Antibody variants against a YdgH/BhsA/McbA-like protein

The starting design is an antibody Fv with heavy (HC) and light (LC) variable domains: VH: EVQLVQSGAEVKKPGSSVKVSCKASGYTEEFGRDHWVRQAPGQGLEWIGEIIPVVNYVKYNQKFKDRATLTVDKSTSTAYMELSSLRSEDTAVYYCARGEPQYSPRGFGVWGQGTLVTVSS VL: DIQMTQSPSSVSASVGDRVTITCKASQSIWNLLAWYQQKPGKSPKLLIYKASTLQSGVPSRFSDSGSGTDFTLTISSLQPEDFATYFCQQRDNNLWTFGGGTKVEIK

Its target is a YdgH/BhsA/McbA-like domain-containing protein from Yersiniaceae: MNRVNVLLPWVLLAGLSSTAAMAADAVSASQAARLQPAGSVHVQGIPGSPQRVEQLIAAKADAQHASYYRITSLQESQSKSSWRASATLYR

Predicted complex (target, then binder):
């Protein structure tokens, strides 16, 4: 099969589309100051936009049963083809 | 408690440019995202584009990509939207807006007061 | 690009009426939909985000139902301050798109 039939990336994107942004919510620095940190997440090689990165981070927060997240770093690759980011998770 | 204060109304001739400013106060978010939206008289809202200054990311609505320029002066916490080659149909109220908290799936929770730009010959 | 179809374009209603406004997206946008209220001469005000979450300070008579492509804003009992134009907005793509607006007028 050729590269256009790689089901895993498509399935992951579709799964993220259906559920990822539903529960966990972003918080500001002032809101986070009142919350208990509960780990962190890192993503890299993410094509598209900062909005897509945020959706993926929210999905990872949900998978770790965190209620909130705050993005702490965001960078686009030098070729402008992908993004990487880190976020702190909160209960 | 970010507040966005925009520059005053402008009257412009066709073919010229306008640069609208949007000064933020109370801003504390490192990865803040500024949006620009316009509204022609009696019409709906139209997203022009967004900028995340800390990572030099700018995205435009395709309709405006050849005429709009978004910039930020970090030292004054002031965002700018410049629109060139003005036409009469560019007459509108121009808003800056911000999604808070940063990268939230929230919409635009903070808006400037709007800047009326009138383009007439 | 995702298109947002908002209906009706206007509605005449009385204080106390239940008002519903719909937005339909051309593709699934999950729950990434927001609602705004705009009064003449004023900036838009965010009412609801993530389809069902009320912005702080928004009265509970405002609610949303739906997900995917079909969303409905409901004002359960219209108050005098609710006469305004309402807009939906999607963010589930690289772009932000507003619906055409619904003007809620006094009957």
């Amino acid at each position: 099969m050729n590269r256009v039939n790689v089901l895993l990336p498509w399935v992951l994107l579709a799964g993220l589309s259906s559920t990822a942004a539903m529960a966990a919510d972003a918080v500001s620095a002032s809101q986070a100051a009142r919350l208990q940190p509960a780990g962190s997440v890192h993503v890299q090689g993410i094509p598209g936009s900062p909005q897509r990165v945020e959706q993926l981070i929210a999905a990872k927060a949900d998978a770790q049963h965190a209620s909130y997240y705050r993005i702490t770093s965001l960078q686009e690759s030098q070729s402008k083809s992908s993004w990487r980011a880190s976020a702190t998770l909160y209960r | 408690e970010v507040q966005l204060v925009q520059s005053g109304a402008e009257v412009k001739k066709p073919g010229s440019s306008v640069k609208v400013s949007c000064k933020a106060s109370g801003y504390t978010e490192e990865f803040g995202r500024d949006h620009w939206v316009r509204q022609a008289p009696g019409q709906g809202l139209e997203w022009i584009g967004e900028i995340i200054p800390v990572v030099n990311y700018v995205k435009y609505n395709q309709k405006f990509k050849d005429r709009a320029t978004l910039t930020v002066d970090k030292s004054t916490s002031t965002a700018y939207m410049e629109l060139s080659s003005l036409r009469s149909e560019d007459t509108a109220v121009y808003y800056c807006a911000r999604g808070e908290p940063q990268y939230s799936p929230r919409g635009f929770g903070v808006w400037g007061q709007g800047t009326l730009v009138t383009v007439s010959s | 690009d995702i298109q947002m179809t908002q209906s009706p374009s206007s509605v005449s209603a009385s204080v106390g009426d239940r008002v519903t406004i719909t937005c339909k997206a051309s593709q699934s946008i999950w729950n990434l939909l927001a609602w705004y209220q705009q009064k003449p001469g004023k900036s838009p005000k965010l009412l609801i985000y993530k389809a069902s979450t009320l912005q702080s300070g928004v009265p509970s008579r405002f609610s949303d139902s739906g997900s995917g492509t079909d969303f409905t804003l409901t004002i359960s009992s219209l108050q005098p301050e609710d006469f305004a134009t309402y807009f939906c907005q999607q963010r589930d793509n690289n772009l932000w798109t507003f619906g055409g607006g619904t003007k809620v007028e006094i009957k």

All structures and binding outcomes here are computed, with no experiment behind them. Numbering runs sequentially along each chain, and residues without an HC or LC label belong to the target.

The HC lies against the target's strands, with HC F31 on T72, S73 and L74, HC Y103 on I71, L74 and helical E54, and HC E29 forming a salt bridge with R70. The LC meets the stretch from A20 to D25 and the region around Q51. Each round modifies the incumbent, the best design so far, and is judged against it.

1. Q: In which direction does W to F at LC position 30 push predicted binding? A: Downward, so the starting design stays. LC W30 rests against A20, and a smaller ring may cover that surface less well. The variant cannot be placed reliably, so its contacts are unknown.

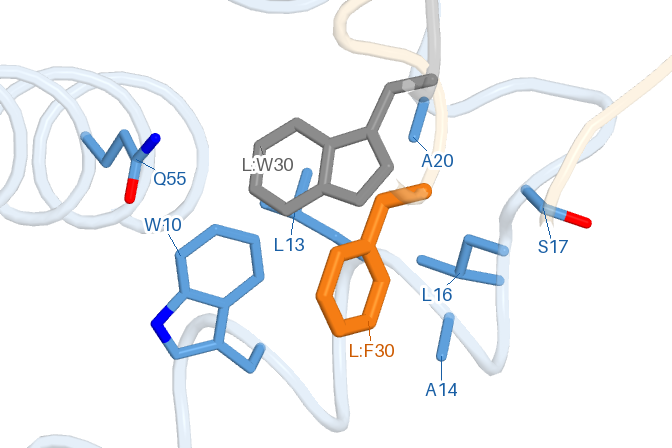
W to F at LC position 30 near L16, S17 and A20, with the old side chain gray, the new one orange and target residues blue. In every panel, a dashed line is a polar contact in that particular model; only those that persist from model to model count as bonds in the text.

2. Q: Do R to N at HC position 106 and K to M at LC position 50 disrupt association with the target? A: Yes, predicted association is severely disrupted. Both original residues form salt bridges with D25, and LC K50 also hydrogen-bonds to the backbone of A23 and A24. Removing both positive charges plausibly leaves D25 without a partner, but the new pose is uncertain and neither substitution is isolated.

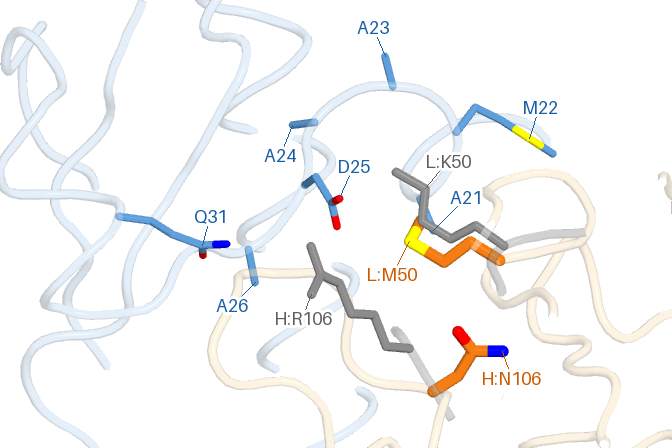
R to N at HC position 106 and K to M at LC position 50, overlaid on the incumbent's pose near A23, A24 and D25.

3. Q: Is P to F at HC position 101, with W to Y at LC position 30, affinity-enhancing, affinity-reducing or affinity-neutral? A: Affinity-reducing, by prediction. HC P101 lies along A26, V27 and S28, while LC W30 meets A20. Either fit could suffer, and the variant has no dependable pose to show which.

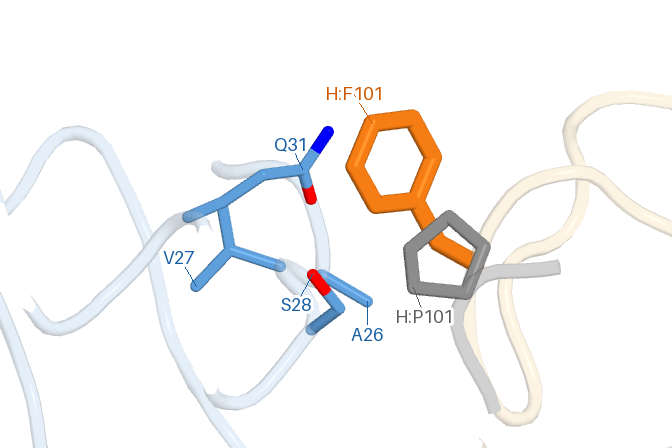
P to F at HC position 101, beside A26, V27 and S28.

4. Q: Does Y to L at HC position 103 outperform the incumbent at binding? A: Yes, it is predicted to outperform by far, and it becomes the incumbent. Leucine keeps the contacts with E54 and I71 and trades L74 for P50. HC F31 gains I71, although HC E29 leaves S28 and HC S104 loses its backbone hydrogen bond to E54. A branched aliphatic side chain may fit this largely nonpolar patch more easily than a rigid ring.

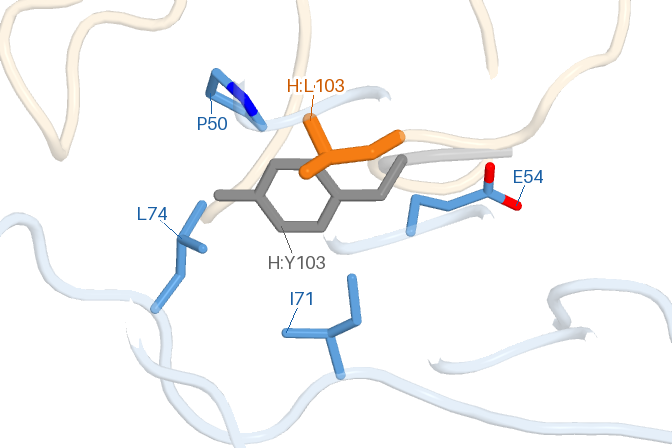
Y to L at HC position 103, among P50, E54, I71 and L74.

5. Q: Which tag fits Y to D at HC position 57: better, worse or tie? A: Worse, in predicted binding. Tyrosine contacts S49, P50 and W83; aspartate loses S49, and the binder shifts. Proline and tryptophan rings probably suit an aromatic partner better than a small, charged one.

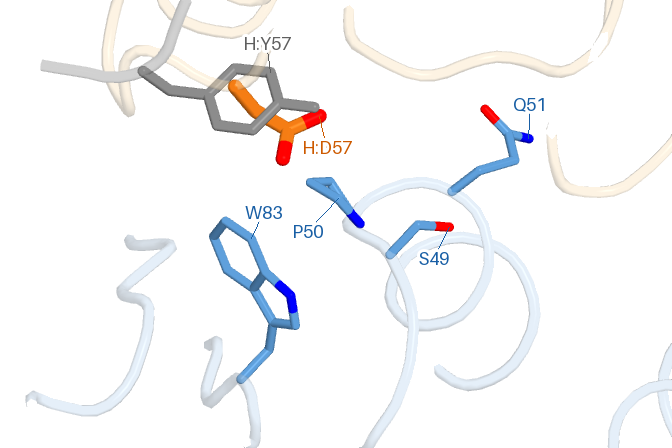
Y to D at HC position 57, beside S49, P50 and W83.

6. Q: What does P to F at HC position 101 alone do to complex formation? A: Complex formation is predicted to be strongly disfavoured. Both residues touch A26, V27 and S28, so the contacts do not explain the drop. Proline may hold the third HC binding loop in a useful shape.

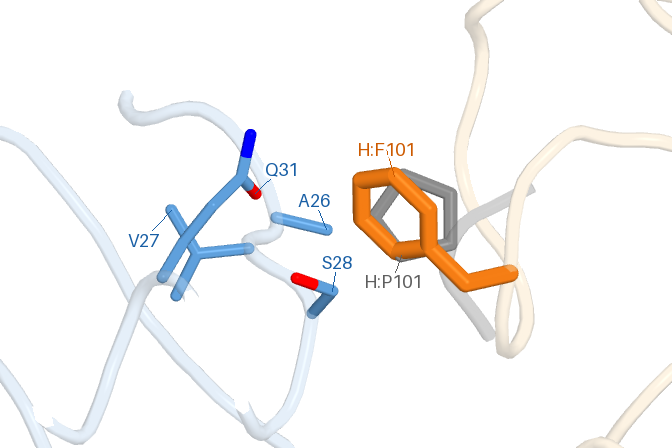
P to F at HC position 101, with A26, V27, S28 and Q31.

7. Q: In which direction does N to E at LC position 93 push predicted binding? A: It stays about level, and the substitution is not kept. Asparagine only grazes S49, Q51 and R52, whereas glutamate lies against R52 and hydrogen-bonds to S49 through its own backbone. LC W96 gains Q51 as HC Y57 loses S49. Added contacts need not improve a design.

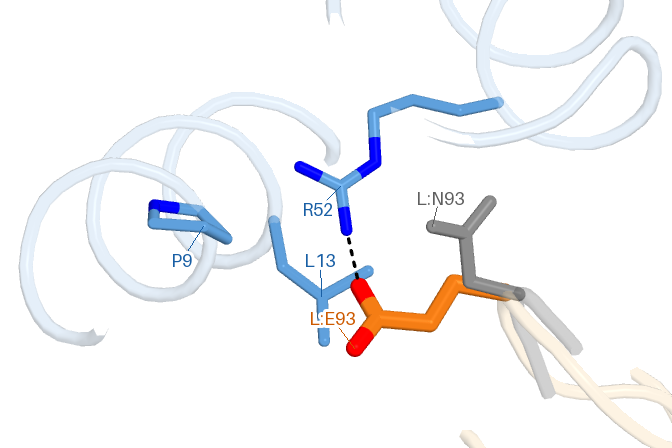
N to E at LC position 93 near P9, L13 and R52, with the incumbent overlaid on the variant's pose.

8. Q: Do F to I at HC position 31 and R to Y at HC position 33 disrupt association? A: No, predicted association is promoted, and both pass into the new incumbent. HC I31 keeps I71, S73 and L74 but releases T72. HC Y33 skims P50 and Q51, where arginine skimmed only Q51. Elsewhere, HC Y57 loses S49 and HC L103 loses P50. These contacts offer no clear reason for the gain, and neither substitution can be credited alone.

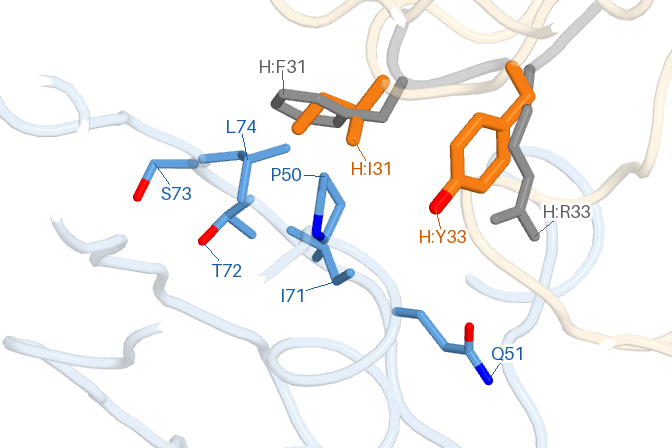
F to I at HC position 31 and R to Y at HC position 33, near P50, Q51 and I71 to L74.

9. Q: Is Q to L at HC position 102 affinity-enhancing, affinity-reducing or affinity-neutral? A: Sharply affinity-reducing, as modelled. Glutamine lies against R70 and I71 and hydrogen-bonds to the I71 backbone. Leucine's side chain cannot make that bond and merely brushes E54 in a shifted pose. New contacts from HC I31 to T72 and HC R106 to D25 do not compensate, suggesting that the amide is an anchor.

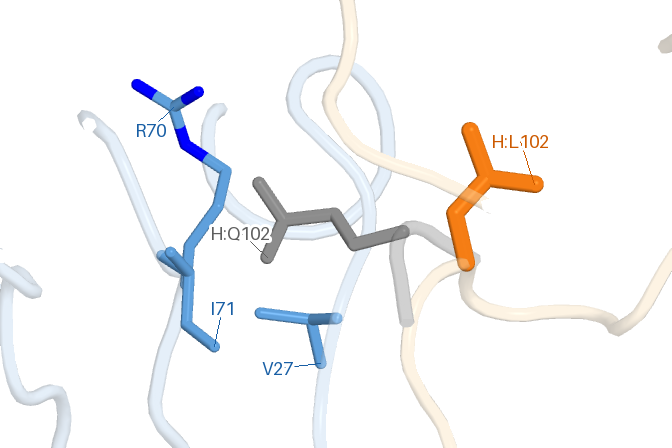
Q to L at HC position 102, beside V27, R70 and I71.

10. Q: Does Y to E at HC position 57, with R to G at HC position 106, outperform the incumbent? A: No, its predicted binding falls far short. HC E57 still meets P50 and W83 but sits near E76, where like charges may repel. Glycine gives up arginine's hydrogen bond to the A26 backbone, the binder moves, and HC P101 loses S28. Either substitution may contribute.

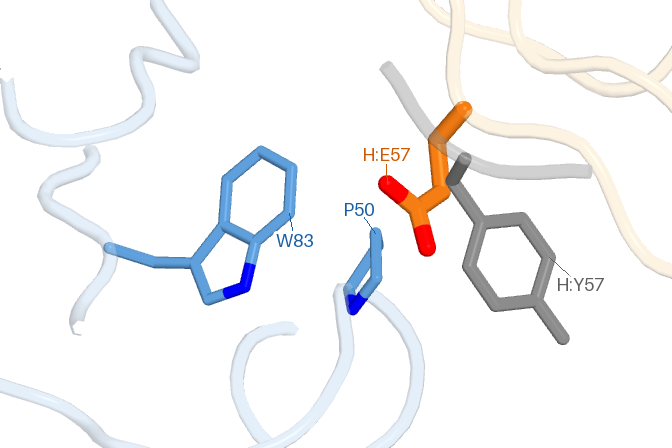
Y to E at HC position 57 near P50 and W83, with the incumbent overlaid on the variant's pose.

11. Q: Better, worse or tie for L to V at HC position 103 with R to H at HC position 106? A: Much worse, by prediction. Valine keeps E54 but loses I71, and histidine lacks the bond to A26, so both may be too short. In the altered pose, HC E30 takes over the R70 salt bridge from HC E29, and HC Q102 loses its packing against I71.

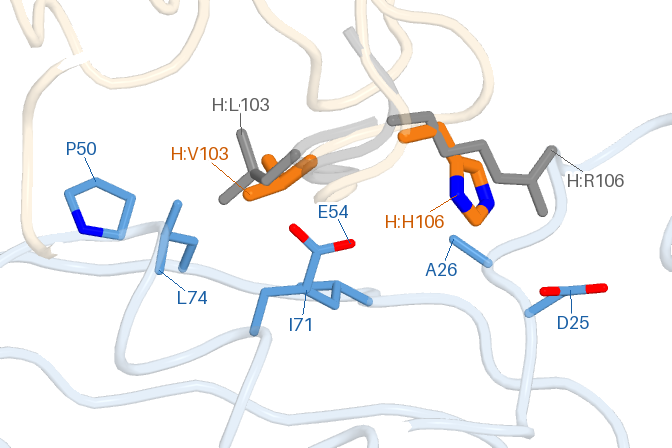
L to V at HC position 103 and R to H at HC position 106, near D25, A26, E54 and I71.

12. Q: What does L to G at HC position 103 do to complex formation? A: It is predicted to be heavily disfavoured. Glycine loses I71 and scarcely reaches E54, while the binder shifts and HC V55 comes off L74. Taken with round 4, this suggests that the site needs a nonpolar side chain of moderate size.

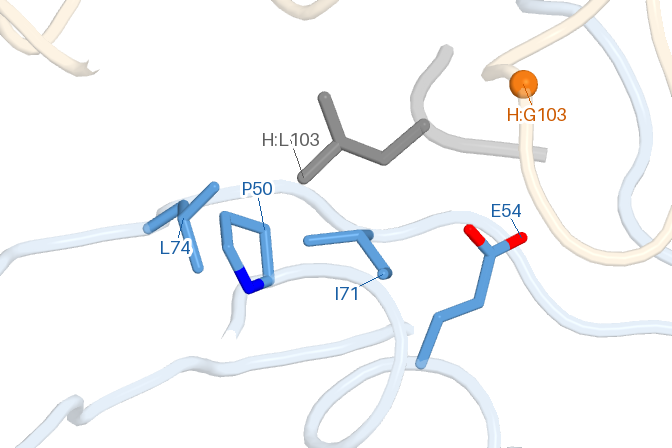
L to G at HC position 103, among P50, E54, I71 and L74.

13. Q: In which direction do I to F at HC position 31 and Q to L at HC position 102 push predicted binding? A: Steeply downward. The pose changes, HC F31 trades I71 for T72, and HC L102 lacks the bond to the I71 backbone. That leucine causes a large drop by itself in round 9, making it the likelier cause.

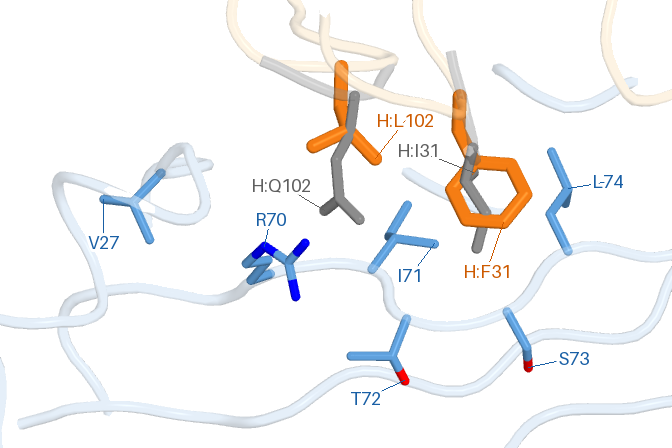
I to F at HC position 31 and Q to L at HC position 102, along R70 to L74.

14. Q: Does E to D at HC position 29 disrupt association? A: No, predicted association is essentially unaffected, and the incumbent stays. Both acids form the salt bridge with R70, so the pairing appears to tolerate a shorter side chain.

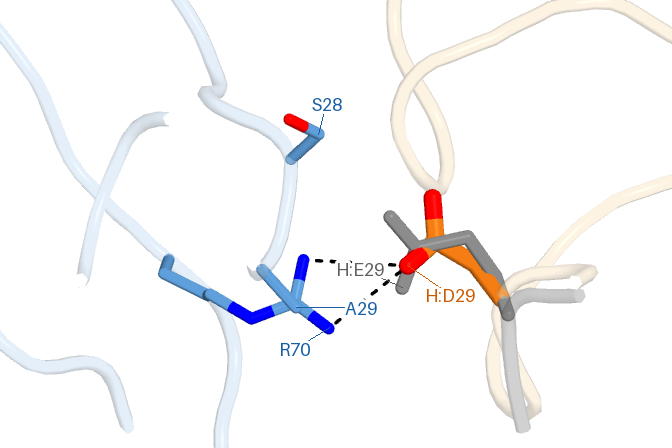
E to D at HC position 29, beside S28, A29 and R70.

15. Q: Is I to Y at HC position 52, with R to K at LC position 91, affinity-enhancing, affinity-reducing or affinity-neutral? A: Strongly affinity-reducing, as computed. HC Y52 leaves P50 for L74 and W83 and hydrogen-bonds to the L74 backbone. LC K91 keeps the Q51 contact and adds a hydrogen bond there. The binder shifts, with HC V55 losing L74 and HC Y27 losing A29. The bulkier tyrosine may displace its neighbours, though its effect cannot be separated from lysine's.

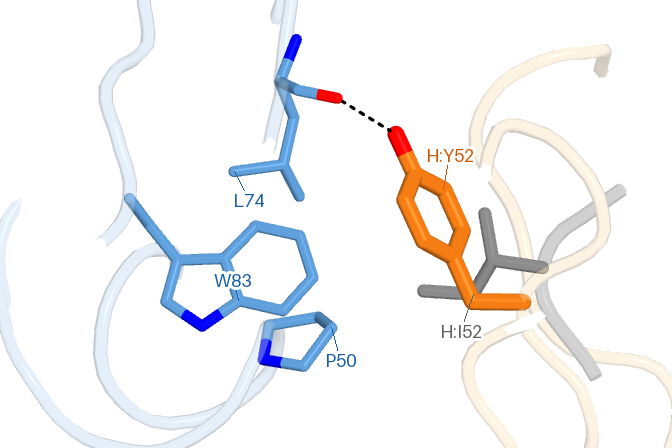
I to Y at HC position 52, near P50, L74 and W83.

16. Q: Does Q to N at HC position 102, with L to F at HC position 103, outperform the incumbent? A: No, it is predicted to underperform by a wide margin. Asparagine keeps the I71 backbone bond but trades R70 for A26, while phenylalanine contacts P50, I71 and L74. The binder repositions, separating HC E29 from R70 and HC Y27 from A29. The shorter amide, the larger ring or both may force this move.

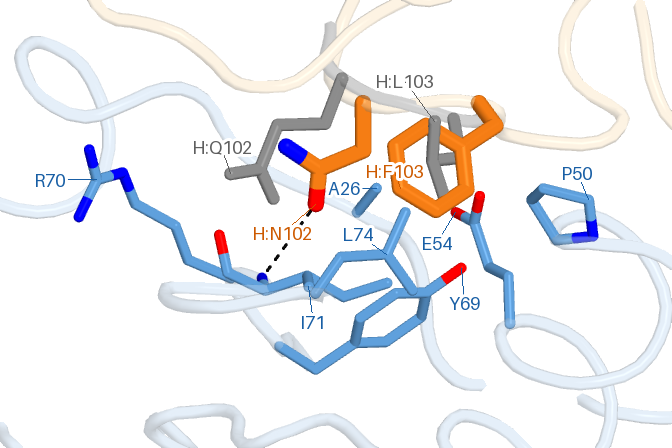
Q to N at HC position 102 and L to F at HC position 103, near A26, P50, E54, R70 and I71.

The best design overall comes from round 8. It carries HC I31, HC Y33 and HC L103 and ranks far above the start, with a confidently predicted interface: VH: EVQLVQSGAEVKKPGSSVKVSCKASGYTEEIGYDHWVRQAPGQGLEWIGEIIPVVNYVKYNQKFKDRATLTVDKSTSTAYMELSSLRSEDTAVYYCARGEPQLSPRGFGVWGQGTLVTVSS VL: DIQMTQSPSSVSASVGDRVTITCKASQSIWNLLAWYQQKPGKSPKLLIYKASTLQSGVPSRFSDSGSGTDFTLTISSLQPEDFATYFCQQRDNNLWTFGGGTKVEIK

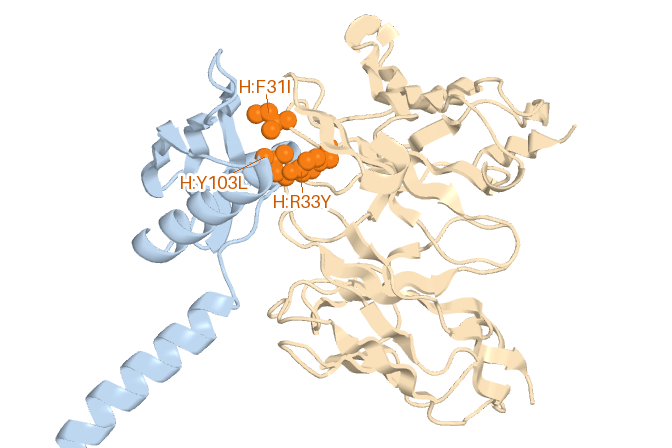
The final complex, with the target pale blue, the binder pale orange and side chains that differ from the start as orange spheres.

The predictions favour a binder anchored around I71 by its third HC binding loop: proline at HC 101 against A26 to S28, glutamine at HC 102 bonded to the I71 backbone, and leucine at HC 103 against E54 and I71. They also favour tyrosine at HC 57 over P50 and W83, and HC I31 paired with HC Y33. Either acid at HC 29 serves R70, and tryptophan is preferred to phenylalanine at LC 30.

The best design also keeps LC K50 by D25, HC R106 by A26, HC I52 on P50 and LC R91 on Q51, though these are tested only in paired substitutions. The predictions argue against acids at HC 57, phenylalanine at HC 101, losing the amide at HC 102, rings or very small residues at HC 103, and stripping the positive charge near D25.